The target was a CarD family transcriptional regulator: MFQEGDKIIYPMYGAGIIEKVEEKESLEGLGKYYIIRIPNGNLRISLKADKSRLMGLRKIGGRKEIAETLCKVAGTTASHSENWNQRYKDNLEKMKTGQLFEVVEVVKSLYDREKTKGLSSNEKKLLSTGKRIVLSEIIYSYDIDLEKAEDLLANLVLNC

The starting design was an 83-residue minibinder: EEETVTIAIEFDNLEDALRFLREYFNGEEYRRALEEVRRQAEEFGGDDDDDWEIFLFITYRFSFDDDDFDESIQIKLMFKRRQ

Structure prediction before any mutation:
Amino acid sequence: MFQEGDKIIYPMYGAGIIEKVEEKESLEGLGKYYIIRIPNGNLRISLKADKSRLMGLRKIGGRKEIAETLCKVAGTTASHSENWNQRYKDNLEKMKTGQLFEVVEVVKSLYDREKTKGLSSNEKKLLSTGKRIVLSEIIYSYDIDLEKAEDLLANLVLNC
Amino acid sequence: EEETVTIAIEFDNLEDALRFLREYFNGEEYRRALEEVRRQAEEFGGDDDDDWEIFLFITYRFSFDDDDFDESIQIKLMFKRRQ
């Protein structure tokens, strides 16, 4: 259950804010609706509140929680399917969970692959999406600009 | 068992809605979504300028069959006259 002003993660779209909570009759019938603003892409989304869990919405993590998660991913070695199609599907499923660990794991995996084998067009897009999502959460949680968030992400993933 | 969620996303114009599809839909889903939205825009009249707000209604259908999870997406484009 979210309230106006809550900062959240919307899976695949990134960090946003519950701009308004309205009781109305709309898309999914009568009930409470969230109006969610996602600065990336300048999105304004209307979602019935009781569908939030099905869509995977969560509150942003705190600074400590985010740092611990990034360090945890830095210490992992991802196992990958050799089949390109299955590898892409696995990564997309991880991204759709909206969980920071899963998204950062995809980002790290694709980043490393780009340096050695290169990425397909679909993989480049997935990497870009994942980075945008993770950076958006860091920016909101740490209250820093994009450049500093990019430095933090690179340093934590590479140096933990 | 099947569950559905419909969300609405507001855009200032059709180009922004199309950019959203390009950025957030992947592969075959992007191609189908783009085709459907362009088809609906043509049915409206092809003009999306300052007089109209644009909404995409996206319906997600989650099917929870015994051994399988399935997700499908439907998109409806709507034009609403600005006040």
């Amino acid at each position: 259950m979210f309230q106006e002003g809550d900062k959240i993660i919307y899976p695949m779209y990134g960090a946003g804010i519950i701009e308004k909570v309205e009781e109305k009759e709309s898309l999914e019938g009568l009930g409470k609706y969230y109006i969610i603003r996602i600065p990336n892409g300048n999105l304004r989304i209307s979602l019935k509140a009781d569908k939030s869990r099905l869509m995977g919405l969560r509150k942003i993590g705190g600074r400590k929680e985010i740092a611990e998660t990034l360090c945890k991913v830095a210490g992992t070695t991802a196992s990958h399917s050799e089949n390109w199609n299955q590898r892409y599907k696995d990564n997309l499923e991880k991204m759709k969970t909206g969980q920071l660990f899963e998204v950062v794991e995809v980002v790290k995996s694709l980043y490393d692959r780009e340096k050695t084998k290169g990425l397909s067009s679909n993989e480049k897009k997935l990497l870009s999406t994942g980075k945008r999502i993770v950076l958006s959460e860091i920016i909101y949680s740490y209250d820093i600009d994009l450049e500093k968030a990019e430095d933090l992400l690179a340093n934590l993933v590479l140096n933990c | 068992e099947e569950e559905t969620v419909t969300i609405a996303i507001e855009f200032d114009n059709l180009e922004d809605a199309l950019r959203f599809l390009r950025e957030y839909f992947n592969g075959e889903e992007y191609r189908r979504a783009l085709e459907e939205v362009r088809r609906q825009a043509e049915e409206f009249g092809g003009d999306d300028d300052d007089d109209w707000e644009i909404f995409l209604f996206i319906t997600y259908r989650f099917s929870f069959d015994d051994d399988d999870f399935d997700e499908s997406i439907q998109i409806k484009l709507m034009f609403k006259r600005r006040q």

The site centred on a target strand whose R44 and S46 paired, backbone to backbone, with E10 and A8 of the binder's first strand. Alongside, binder V5, I7 and I9 covered a largely nonpolar surface running from target L54 and M55 to I45. The binder's first helix laid F20 and Y24 against target Y13 and L43, and reached the basic target residues K125 and R132. All structures and outcomes described here were computed, and none was measured.

Each step mutated the best design so far, called the template. Step 1, A8S/N26S, was predicted to be neutral. Binder S8 kept the hydrogen bond to target S46, as suits a bond made through the main chain. In the loop after the first helix, S26 still rested against target K125 but hydrogen-bonded to target Y88 instead. The starting design remained the template.

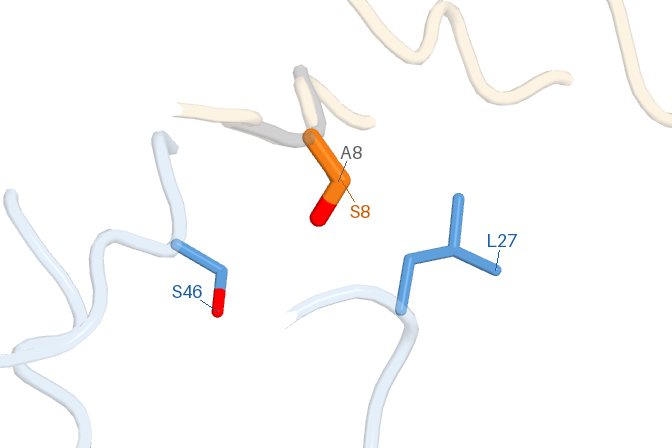
A8S beside target L27 and S46, with the old side chain in gray, the new one in orange and target residues in blue. Each close-up shows one of several predicted models, with close polar atoms joined by dashes; the description keeps to bonds found in a majority of the models.

Step 2, L21S/F62D, gave a poorer predicted binder. On the binder's second strand, F62 had covered target L54 and M55, nonpolar partners ill suited to a carboxylate, and D62 made no lasting contact. Helix position 21 was outside the interface, yet nearby R22 and F25 lost their backbone bonds to target K125, so the serine may also have loosened the binder's fold.

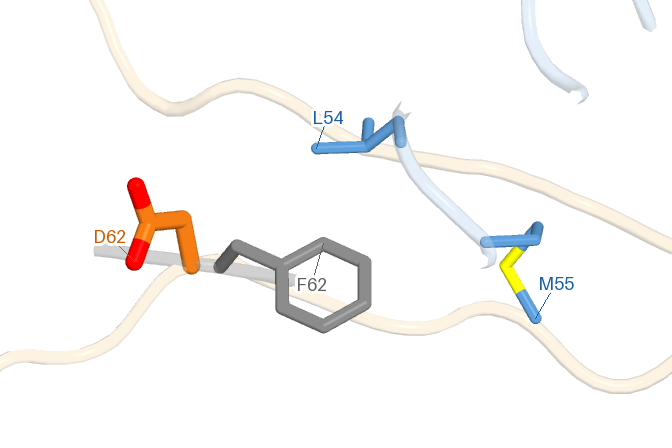
F62D with target L54 and M55.

Step 3, I9H/F20L, was predicted to be strongly deleterious. Binder I9 had lain against target I45, and F20 against target Y13 and L43. The variant could not be placed reliably, leaving its contacts unknown. A polar imidazole and a smaller helix side chain plausibly weakened adjoining parts of one hydrophobic patch.

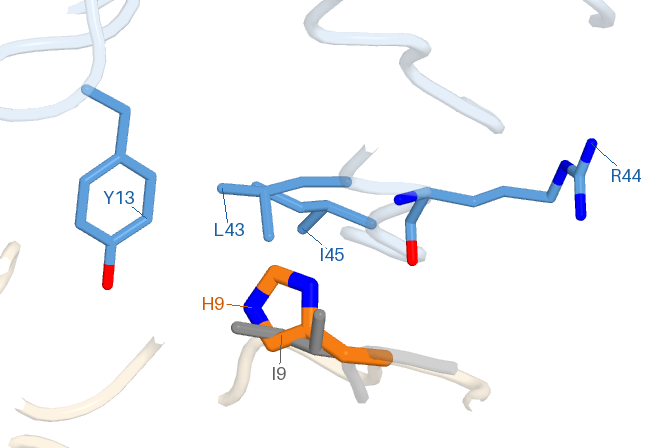
I9H laid onto the template's pose, with target Y13, L43, R44 and I45.

In step 4, A8E/G27M underperformed badly in silico. Binder E8 preserved the strand pairing with target S46, and position 27, in the second helix, engaged the target neither before nor after. Binder I7 lost its contact with target L47, but that change hardly explained so large a decline.

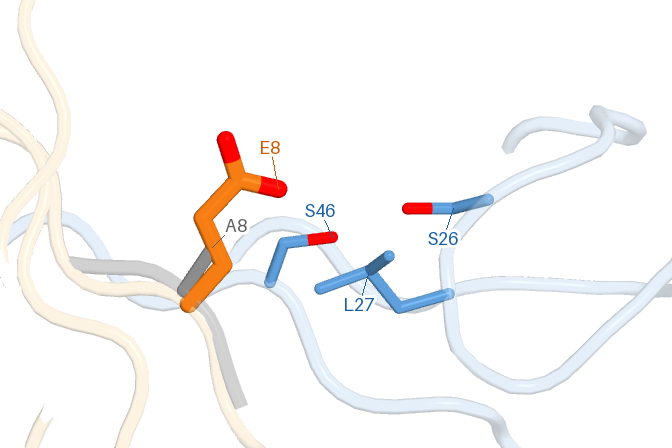
A8E with target S26, L27 and S46.

Step 5, I9Y/G27N, was predicted to be deleterious. Binder Y9 retained the packing against target I45 and added packing and a hydrogen bond with target Y10, while N27 stayed clear of the interface. However, the E10 salt bridge to target R44 disappeared, as did the backbone bonds from R22 and F25 to target K125. The larger ring may have made its new contacts at the expense of the surrounding fit.

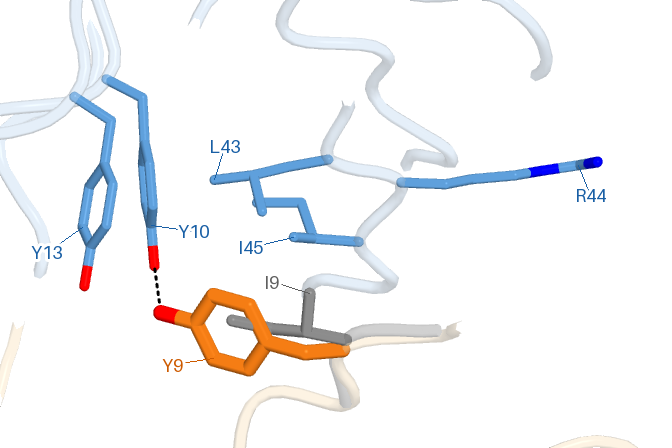
I9Y among target Y10, Y13, L43, R44 and I45.

Step 6, F20Y/Y60L, produced a much poorer predicted binder. Binder Y20 kept the packing of phenylalanine and added a hydrogen bond to target Y13. On the second strand, Y60 had bonded to that same tyrosine and leaned on target M55, whereas L60 only grazed Y13. Binder F62 also left target L54. Either the lost ring or the added hydroxyl could have been responsible.

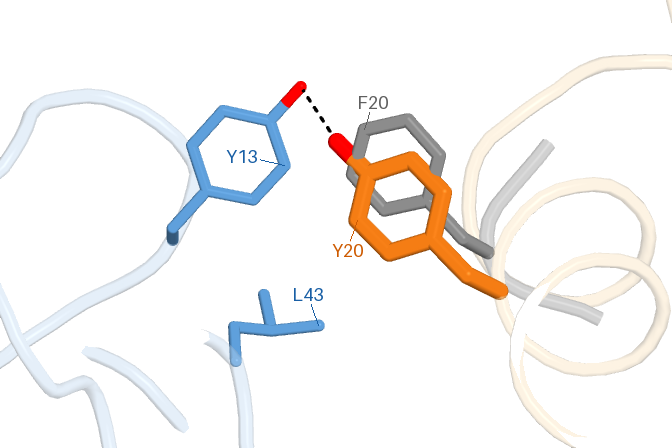
F20Y with target Y13 and L43.

E3W/I9W, in step 7, was predicted to be highly deleterious. The original first-strand residues had touched target L54 and I45, respectively, and the variant had no dependable binding arrangement. Together with the histidine and tyrosine variants, this suggested that rings fitted poorly at binder position 9, although each had come with a second mutation.

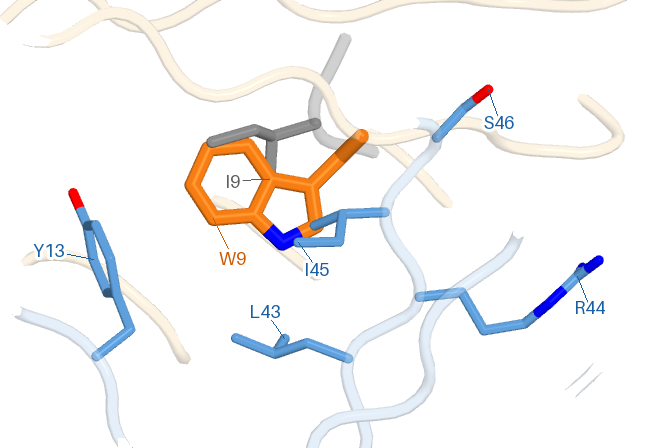
I9W with target Y13, L43, R44, I45 and S46.

Step 8, F20R/N26L, underperformed severely in silico. Arginine put a charge where binder F20 had met target Y13 and L43, and leucine removed the amide through which N26 had bonded to target K125. No trustworthy complex emerged, so the cost of burying a charge on this patch was only a possible explanation.

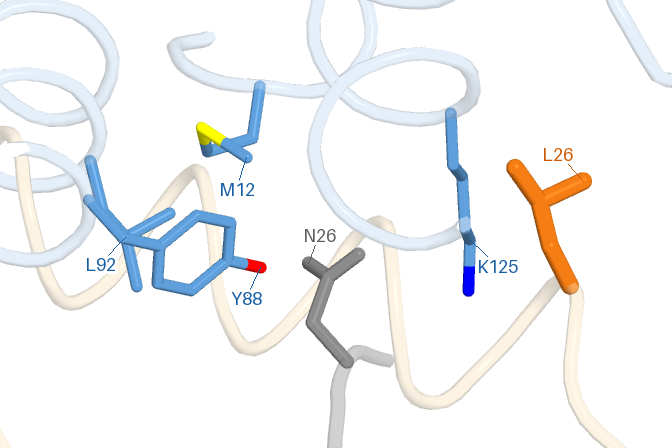
N26L laid onto the template's pose, with target M12, Y88, L92 and K125.

Step 9, F20L/E71D, yielded a poorer predicted binder. Binder L20 reached target L43 but no longer Y13, consistent with a need for phenylalanine's broad face to span both. On the third strand, the shorter D71 lost the salt bridge to target K96, against which F69 now settled. Binder D68 also approached the like-charged target E93, and E10 lost its salt bridge to target R44.

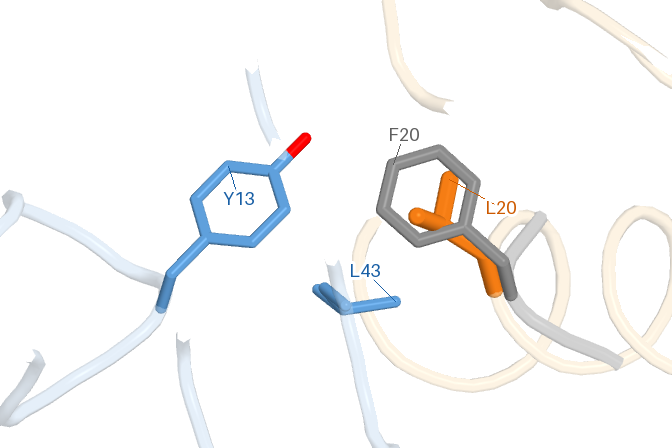
F20L with target Y13 and L43.

In step 10, E3S/E23W was predicted to be strongly deleterious. Binder S3 scarcely reached target L54, and in the first helix W23 lay against target R132 where glutamate had formed a salt bridge. The binder shifted, losing a hydrogen bond from T6 to target E28 and both the backbone bond and the salt bridge from E10 to target R44. The disrupted strand pairing probably contributed to the decline.

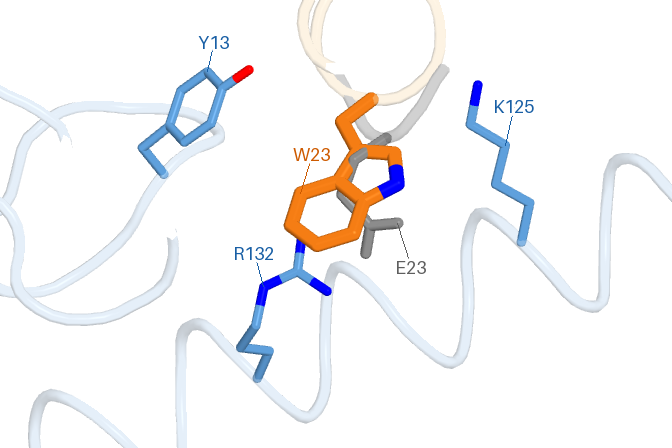
E23W with target Y13, K125 and R132.

Step 11, L14E/V37A, underperformed in silico. Neither helical position had a persistent target contact in either form. Binder D12 and D16 gained hydrogen bonds to target N42, and Y24 to the backbone of target M12, while T6 lost its packing with target E28 and F25 its bond to target K125. These exchanges gave no clear explanation, though removing hydrophobic bulk may have weakened the binder's own core.

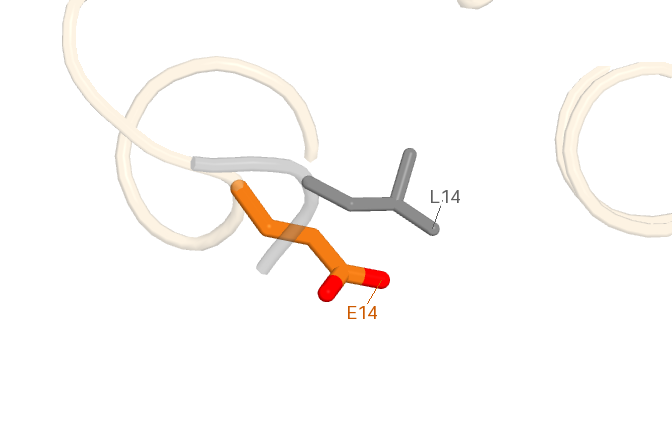
L14E, with the old binder laid onto the new pose and no target residue near enough to draw.

Step 12, F57Y/S63D, was predicted to be neutral, leaving the starting design as the template. Both mutations lay on the second strand. Binder Y57 met target L27 as phenylalanine had, with no target partner for its hydroxyl, and position 63 remained outside the interface.

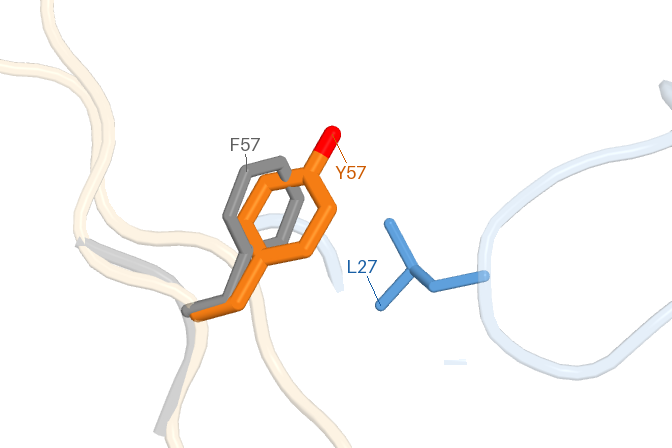
F57Y with target L27.

Step 13, I7E/A8V, was predicted to be beneficial and became the template. Binder I7 had packed against target I45 and L47, whereas E7 hydrogen-bonded to target Y10 and Y13 and lay against the latter. Tyrosine hydroxyls are good donors to a carboxylate, which may explain how a charge suited this otherwise nonpolar region. V8 kept the backbone bond to target S46, and valine's preference for strands may also have helped. Elsewhere, binder Y24 gained a bond to target R132, while F25 and F62 lost contacts with target K125 and M55, respectively.

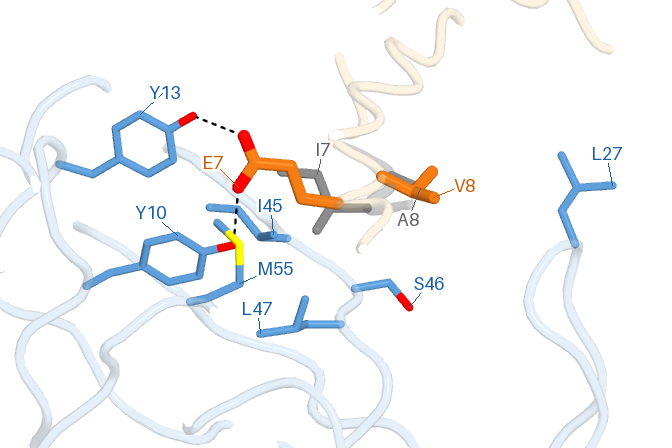
I7E/A8V with target Y10, Y13, L27, I45, S46, L47 and M55.

Step 14, V5D/V8Q, gave a far poorer predicted binder than the new template. Binder V5 had nestled among target K51, L54 and M55, and V8 had paired with target S46. The variant's position on the target was uncertain. Aspartate was probably a poor match for the leucine and methionine, and removing both valines may have destabilized the strand.

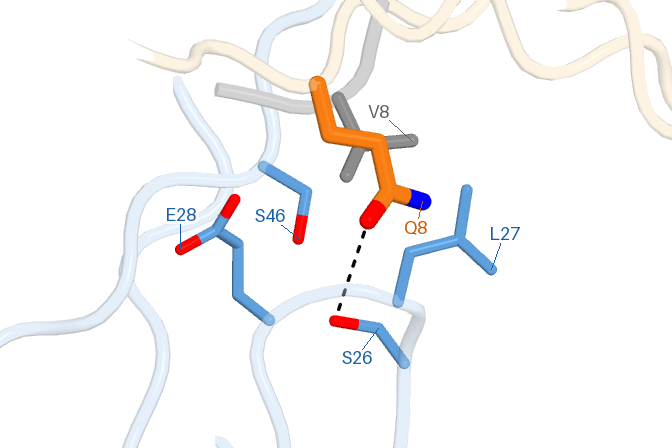
V8Q with target S26, L27, E28 and S46.

E23D/E29D, in step 15, was predicted to be neutral and was not retained. The shorter binder D23 gave up the salt bridge to target R132 and only brushed target K125 and T129, while F25 regained its backbone bond to K125. Position 29, in the second helix, stayed out of contact. The salt bridge thus appeared dispensable, at least with an acid still near this basic surface.

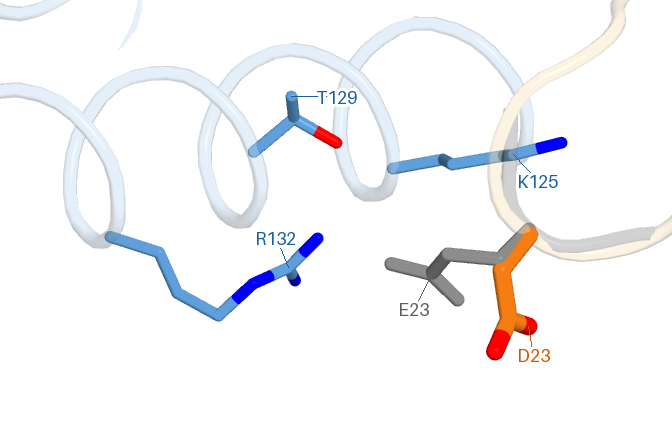
E23D with target K125, T129 and R132.

Step 16, Y60F/D66G, outperformed the template in silico and replaced it. In the outgoing template, Y60 had touched target M55 but no longer bonded to target Y13, so its hydroxyl may have been expendable. F60 made only glancing contact with Y13, and loop position 66 made none before or after. The gains lay elsewhere: binder E7 packed against target Y10, and D12 formed a salt bridge to target R37 and a hydrogen bond to target N42. Contacts with target L27, L54 and K96 were lost. Either mutation might have prompted this redistribution.

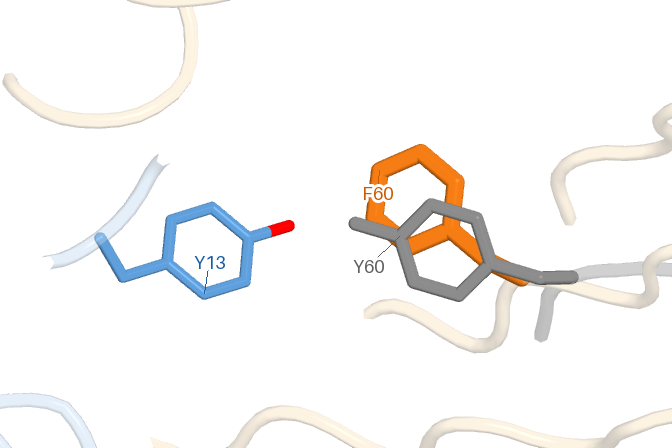
Y60F with target Y13, the old binder laid onto the new pose.

Step 17, T6N/E23T, was predicted to be strongly deleterious. On the first strand, N6 kept threonine's contacts with target E28 and added a hydrogen bond. T23 lost the salt bridge, merely skimming target K125, T129 and R132, and the links from binder D12 and D16 to the target's R37 and N42 patch vanished. Since aspartate had been tolerated at position 23, the loss of charge may have mattered, but so may asparagine's weaker preference for strands.

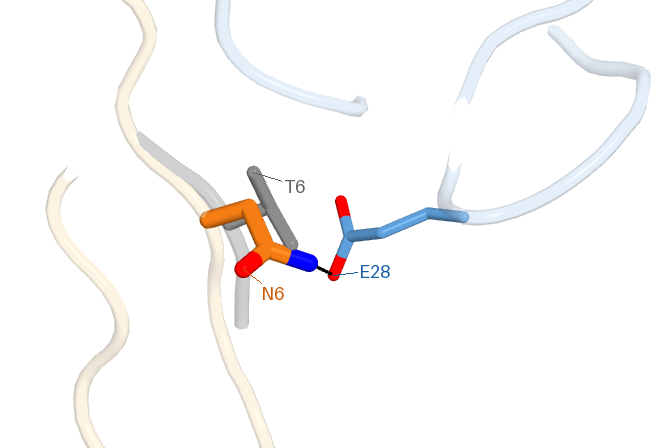
T6N with target E28.

Step 18, R22D/I58E, produced a much poorer predicted binder. In the first helix, D22 kept the backbone bond to target K125, and second-strand position 58 had no stable target contact in either form. Despite some new packing elsewhere, binder T4, D12 and F62 lost their respective interactions with target K51, R37 and M55. The effect seemed indirect, perhaps arising from a charge that disturbed the binder's fold.

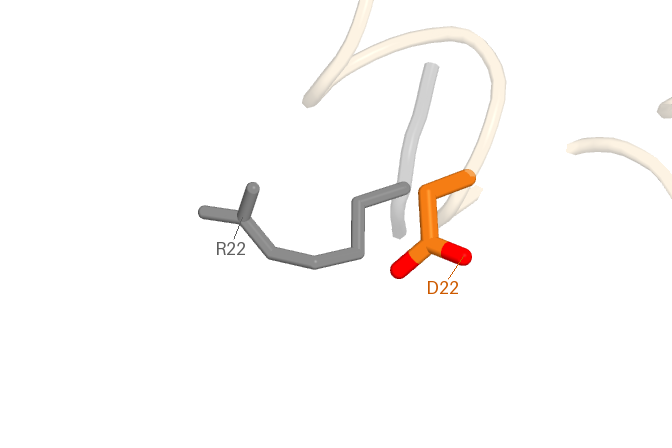
R22D, with no target residue near enough to draw.

The best design was that of step 16, which carried I7E/A8V/Y60F/D66G and was a better predicted binder than the start, with a confidently modelled interface: EEETVTEVIEFDNLEDALRFLREYFNGEEYRRALEEVRRQAEEFGGDDDDDWEIFLFITFRFSFDGDDFDESIQIKLMFKRRQ

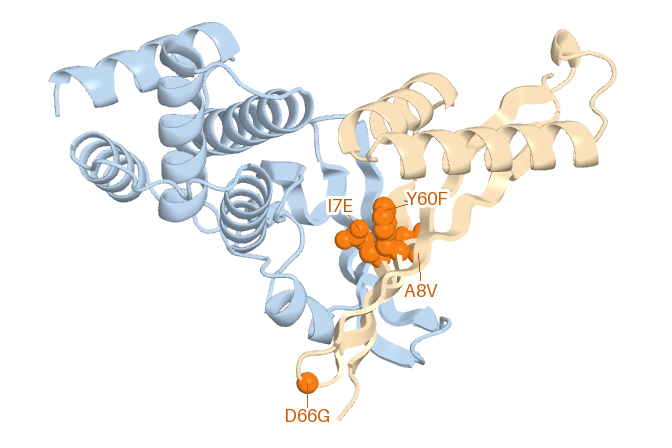
The final complex, with the target in pale blue, the binder in pale orange and side chains that differ from the start as orange spheres.

For this target, the predictions favored a binder strand paired through positions 8 and 10 with target S46 and R44. Along it, they favored valine at position 5 against target L54 and M55, glutamate at 7 to accept hydrogen bonds from target Y10 and Y13, a compact residue such as valine at 8, and isoleucine at 9 against target Y13, L43 and I45. Binder F20 and Y24 completed the packing around target Y13, while F62 and F64 covered target M55 and L54. Acidic residues suited the rim, with D12 and D16 at the target's R37 and N42 patch and glutamate or aspartate at 23 near target K125 and R132.

Because mutations came in pairs, these preferences remained inferences. The predictions disfavored variants with rings at binder position 9, long polar side chains at 8, any tested replacement of F20, aspartate at 5 or 62, leucine in place of the ring at 60, or an uncharged residue at 23. They also favored keeping binder L14, L21, V37 and I58, hydrophobic residues that made no lasting contact with the target but may have held the binding surface in shape.